The target is eL31, a protein of the large ribosomal subunit, from a bilaterian animal.

Target sequence: MAKPKGERKGKSAINEVVTREYTVNLHKRLHGVGFKKRAPRAIKEIRKFAEKQMGTPDVRVDTRLNKFLWSKGVRNVPFRVRVRLSRRRNDDEDSAHKLFTLVTYVPVASIKGLQTENVDASQE

Starting 76-residue minibinder: GESIVERIEKLLAELLEVIKMIKKAKDEKEKDELEKIAEKLYWATGDLIMEIEDDPKYDEYEEILKARLERLIKEL

Predicted starting complex, target first:
């Protein structure tokens, strides 16, 4: 048997509760978008990013992130933004989805050199 | 050769001139065409700023140039 199991190293399974911080390159994701559409498009791109990273179609964006992305007007979207993606269980039994992802804004003094990080609640 | 900082400054100067033209234009067709030029200058400028963003040699320049670009776009 030459195939090791890589379960400890990979991304979390789709059913796991997990929290990760990411830096999203909005300049790249918005490239070519007209001035009047940039801020609303930034929210849309962040939703796409979160769904891709966490595997949940149910994505909820915190209002502070929305306020940050709009803070300099519709045209001046920040080049990069630090976000926290939290995949959590949906307690509403009537919901179509067992899991959802909450996207929150992470204010940082400098975004340079920040890497994708797993966030453990015990760290605080 | 022209340094990357000099290239960014040149694009910022061009963007400023286009913004002045937009403010003076009375014809909506001319404004629309000038805004498309401003958009292209914005993306070209931002692309170069992103090239230096990860280079600690340029830390001082990157923030200043970003702030100048943002200030120009506020004028639109």
């Amino acid at each position: 048997m030459a195939k090791p199991k890589g379960e400890r190293k990979g991304k979390s399974a789709i059913n796991e509760v997990v929290t990760r911080e990411y830096t999203v390159n909005l300049h790249k994701r918005l490239h070519g978008v007209g001035f009047k559409k940039r801020a609303p498009r930034a929210i849309k791109e962040i939703r796409k990013f979160a769904e891709k990273q966490m595997g949940t179609p149910d994505v909820r964006v915190d209002t502070r992130l929305n306020k940050f992305l709009w803070s300099k007007g519709v045209r001046n979207v920040p080049f990069r933004v630090r976000v926290r993606l939290s995949r959590r269980r949906n307690d509403d039994e009537d919901s179509a989805h067992k899991l959802f992802t909450l996207v929150t804004y992470v204010p940082v003094a400098s975004i340079k050199g920040l890497q994708t990080e797993n966030v453990d609640a015990s760290q605080e | 050769g022209e340094s990357i900082v000099e290239r960014i400054e040149k694009l910022l100067a061009e963007l400023l001139e286009v913004i002045k033209m937009i403010k003076k234009a009375k014809d909506e067709k001319e404004k629309d065409e000038l805004e498309k030029i401003a958009e292209k200058l914005y993306w070209a400028t931002g692309d170069l700023i992103m090239e230096i963003e990860d280079d600690p040699k340029y830390d001082e320049y990157e923030e200043i140039l970003k702030a100048r670009l943002e200030r120009l776009i506020k004028e639109l």

The site is mostly loop, including target residues H31 to K36, K72, R75 to V77, F79 and K112, with H27, L30 and R38 in helices and N25 and R80 in strands. The binder faces this basic, partly aromatic surface with its second and third helices. All structures and reported effects on binding are computed, not measured. Each trial modifies the incumbent, the best design so far, and is compared with it.

## Trial 1: L76→R

L76→R is predicted to diminish binding sharply. The binder's terminal leucine rests against target F35 and R75. The variant cannot be placed reliably, but arginine plausibly trades a nonpolar contact for repulsion from R75.

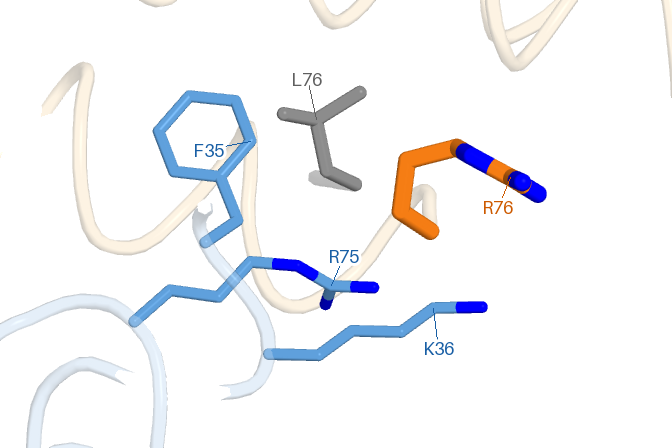
L76→R, overlaid on the earlier pose near target F35, K36 and R75, with the old side chain gray, the new one orange and target residues blue. Dashes in these pictures mark polar contacts in a single prediction; some don't hold up in repeat predictions, and the text doesn't count them.

## Trial 2: E53→D + D59→E + K66→Y

The combination E53→D + D59→E + K66→Y is far inferior by the score. In the incumbent, E53 and D59 form salt bridges with target R80 and K112 respectively, while K66 lies against target F79. No dependable pose emerges, and the loss cannot be assigned to any one substitution.

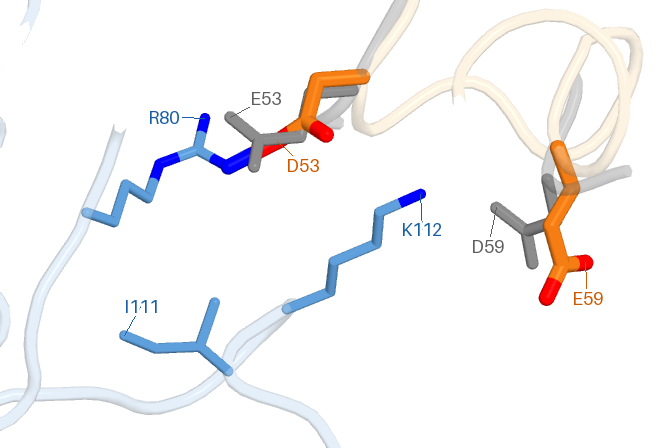
E53→D and D59→E, with target R80, I111 and K112.

## Trial 3: E53→R + E62→Q + L76→K

With E53→R + E62→Q + L76→K, predicted affinity is much lower and the binding mode is uncertain. The substitutions remove the acidic partners of target R80 and, at position 62, K112, and put a cation beside target R75. Added positive charge may suit this basic site poorly, though no single effect is isolated.

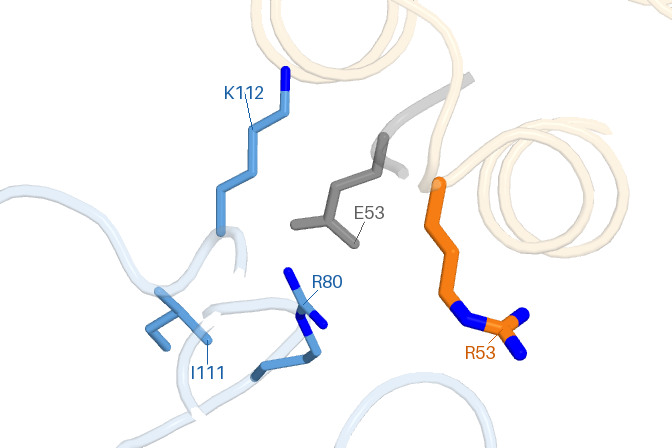
E53→R, with target R80, I111 and K112.

## Trial 4: Y42→M

Y42→M is inferior by the score. Methionine on helix 2 keeps the tyrosine's contacts with target F35 and R38, and binder L76 gains a backbone hydrogen bond to target R75. The contacts therefore do not explain the loss, although a flat ring may fit these neighbours better than a flexible chain.

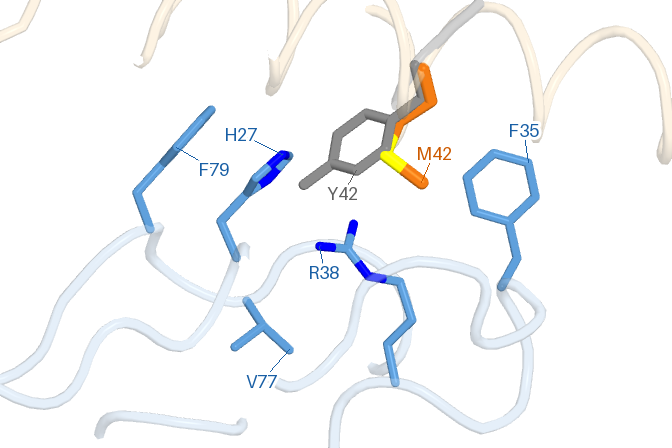
Y42→M, with target H27, F35, R38, V77 and F79.

## Trial 5: G46→H

Predicted affinity is lower with G46→H. This helix 2 glycine only grazes target H27 and F79. The variant lacks a reliable pose, perhaps because there is too little room for an imidazole ring.

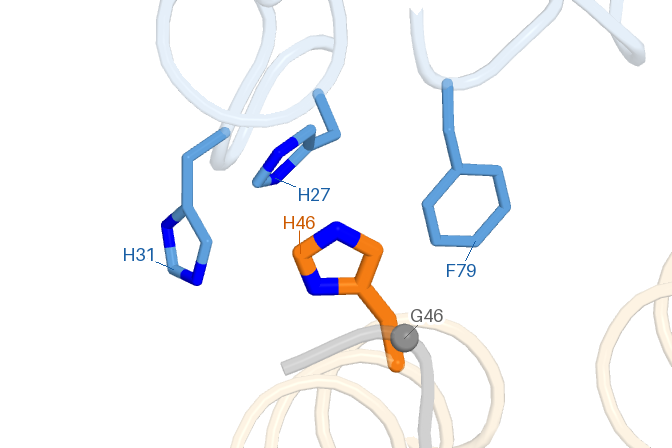
G46→H, with target H27, H31 and F79.

## Trial 6: I73→Y

I73→Y is predicted to diminish binding greatly. The helix 3 isoleucine nestles among target F35, R75 and N76. With tyrosine the complex is not modelled convincingly, suggesting that the space favors a compact aliphatic side chain.

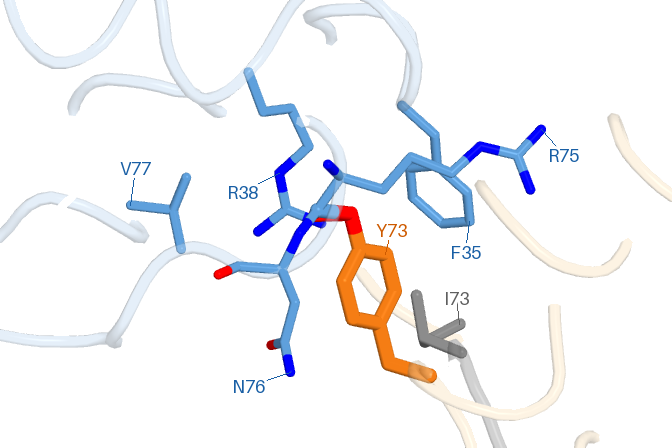
I73→Y, with target F35, R38, R75, N76 and V77.

## Trial 7: E70→K

The charge reversal E70→K gives a lower predicted affinity. On helix 3, the glutamate forms a salt bridge with target K72 and lies against both K72 and N76. Lysine retains only a backbone hydrogen bond to N76. A new backbone bond between binder L76 and target R75 apparently cannot offset the lost charge pair.

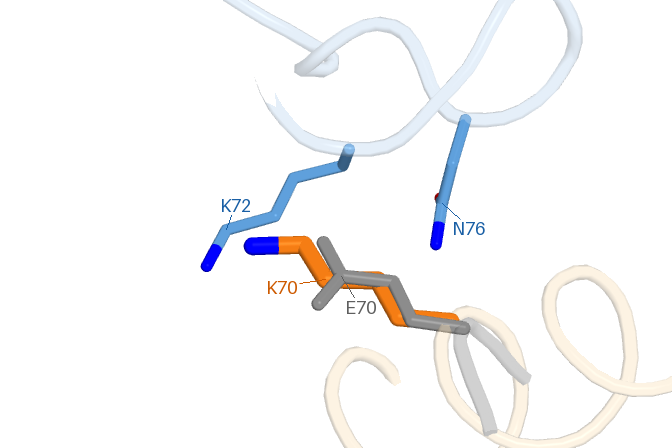
E70→K, with target K72 and N76.

## Trial 8: M50→I

By the score, M50→I is inferior. Methionine reaches from helix 2 to target H27, F79 and R80, whereas isoleucine meets only the first two. The shorter, branched side chain probably covers this patch less well.

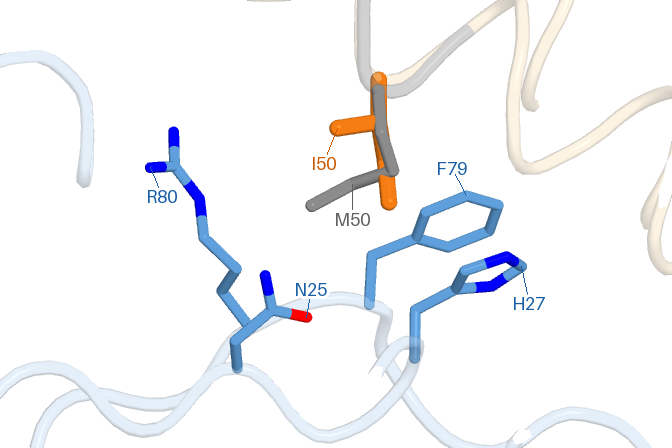
M50→I, with target N25, H27, F79 and R80.

## Trial 9: E53→I

E53→I is predicted to boost binding greatly, and the variant becomes the incumbent. Near the end of helix 2, isoleucine gives up the salt bridge to target R80 but still lies against that residue. Elsewhere, binder Y42 gains a hydrogen bond to target R38. Nonpolar contact with the arginine may be worth more here than an exposed ion pair, consistent with the losses in the combinations containing aspartate or arginine at 53.

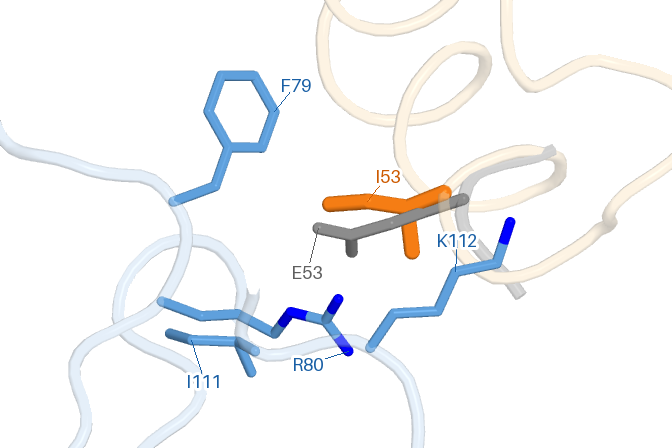
E53→I, with target F79, R80, I111 and K112.

## Trial 10: E70→Q

E70→Q is predicted to diminish binding. Glutamine preserves the contacts with target N76 and hydrogen-bonds to target K72, but cannot form a salt bridge. Taken with the lysine result, this suggests that the negative charge itself matters.

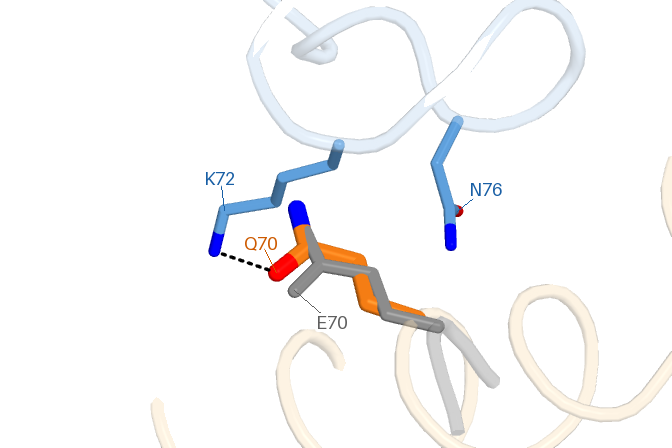
E70→Q, with target K72 and N76.

## Trial 11: L12→I + E63→K + R71→S

The variant L12→I + E63→K + R71→S is superior by the score, and all three substitutions are carried forward. None of these positions, 12 on helix 1 and the others on helix 3, touches the target consistently before or after. Binder M50 picks up contact with target R80, while binder L69 loses target F79. The benefit may be indirect, and neither these shifts nor any single substitution clearly accounts for it.

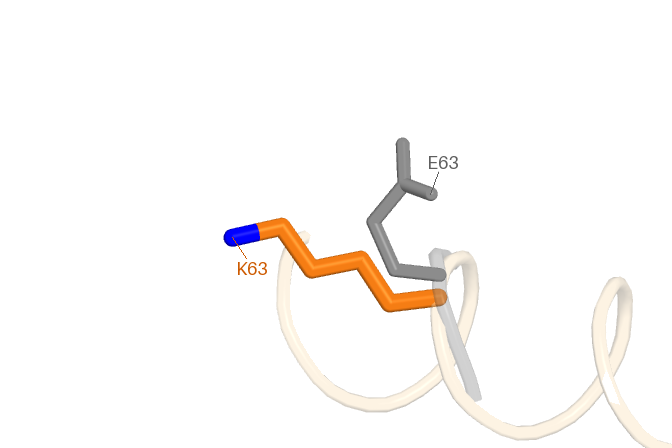
E63→K, with no target residue close enough to be drawn.

## Trial 12: Y42→L

Predicted affinity is far lower with Y42→L. Leucine removes the ring that lies against target F35 and R38, and no credible pose is found. As with methionine, hydrophobicity alone seems insufficient.

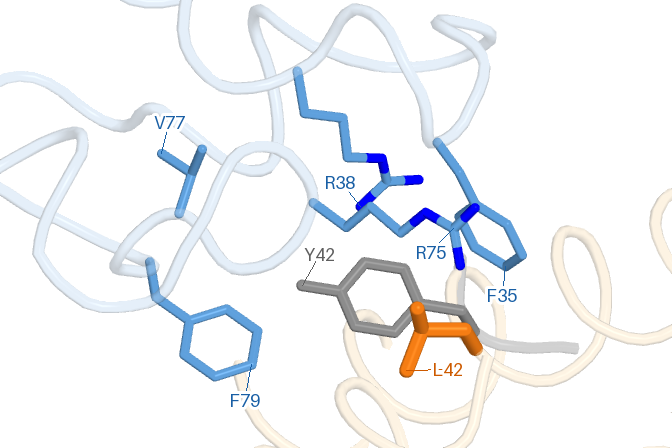
Y42→L, with target F35, R38, R75, V77 and F79.

## Trial 13: W43→Y

W43→Y raises predicted affinity and yields the new incumbent. Just before the substitution, this helix 2 tryptophan contacts target H27 and H31. Tyrosine instead lies along target L30 to V33 and R38, hydrogen-bonding to R38 and to the backbone of L30 and V33. These bonds probably anchor it in the loop. Binder E35 also gains a salt bridge to target R75, although binder M50 and I53 lose contact with target R80 and F79 respectively.

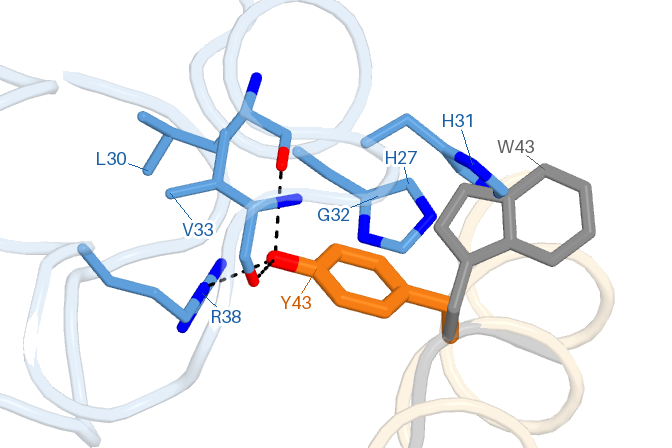
W43→Y, with target H27, L30, H31, G32, V33 and R38.

## Trial 14: E39→Y

E39→Y proves far inferior by the score. Both side chains sit against target G34 and F35 from helix 2, but only glutamate hydrogen-bonds to the F35 backbone. That bond is probably important, since the loss comes despite a new backbone bond between binder L76 and target R75.

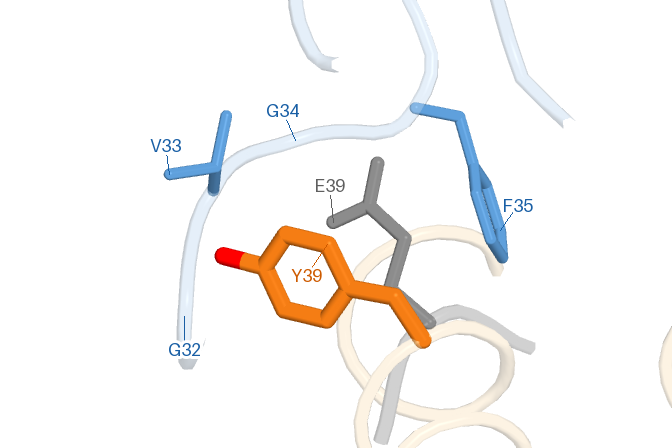
E39→Y, with target G32, V33, G34 and F35.

## Trial 15: Y42→D

Y42→D is predicted to diminish binding severely, and the pose is unresolved. The incumbent's tyrosine contacts target F35 and both touches and hydrogen-bonds to target R38. Aspartate could in principle pair with the arginine, but like methionine and leucine it lacks the ring and reach this position appears to need.

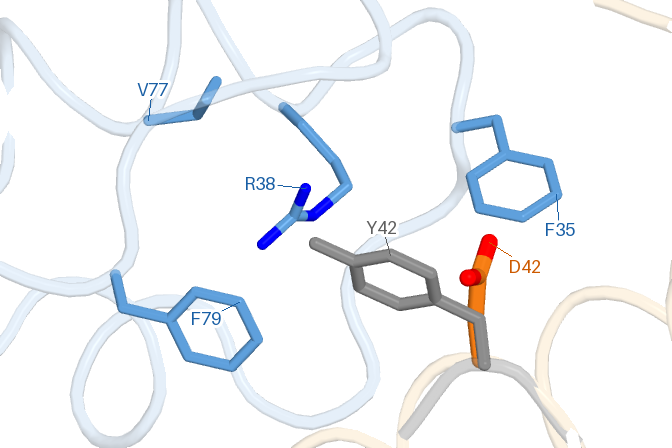
Y42→D, overlaid on the earlier pose near target F35, R38, V77 and F79.

## Trial 16: Y43→F

With Y43→F, predicted affinity is lower. Lacking the hydroxyl, the ring loses all its hydrogen bonds and touches only target H31 and G32. Binder Y42 also disengages from target R38. Binder M50 and I53 recover their contacts with target R80 and F79, but the net loss points to the hydroxyl as tyrosine's advantage over both phenylalanine and tryptophan.

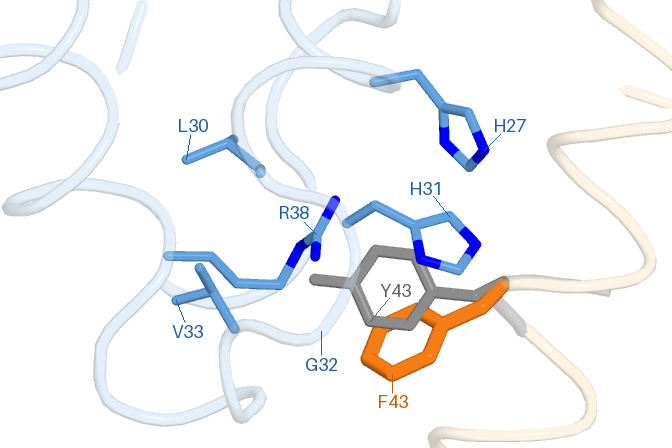
Y43→F, with target H27, L30, H31, G32, V33 and R38.

## What the target wants from a binder

The best design, from trial 13, carries L12→I + W43→Y + E53→I + E63→K + R71→S. Its predicted affinity is far higher than that of the start, and its interface is modelled with confidence.

Final sequence: GESIVERIEKLIAELLEVIKMIKKAKDEKEKDELEKIAEKLYYATGDLIMEIIDDPKYDEYEKILKARLESLIKEL

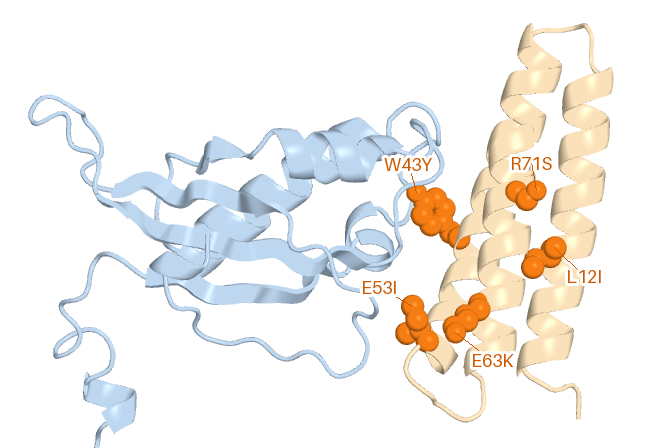
The final complex, with the target pale blue, the binder pale orange and side chains that differ from the start as orange spheres.

The predictions favor a helix 2 anchored by tyrosine at 42, against target F35 and R38, tyrosine at 43, bonded into the target's L30 to V33 segment, and glutamate at 39, bonded to the target's F35 backbone. Nonpolar binder residues complete the interface: methionine at 50 over target H27 and F79, isoleucine at 53 against target R80, and isoleucine at 73 and leucine at 76 beside target F35 and R75.

Glutamate is favored at 70, opposite target K72. Binder E35, D47, D54, D59 and E62 supply further polar contacts, though none is tested alone. A salt bridge is not always the best choice, as position 53 shows. The predictions argue against bulky rings at 39, 46 and 73, positive charge at 70 and 76, a shorter branched residue at 50, and loss of the ring at 42 or the hydroxyl at 43.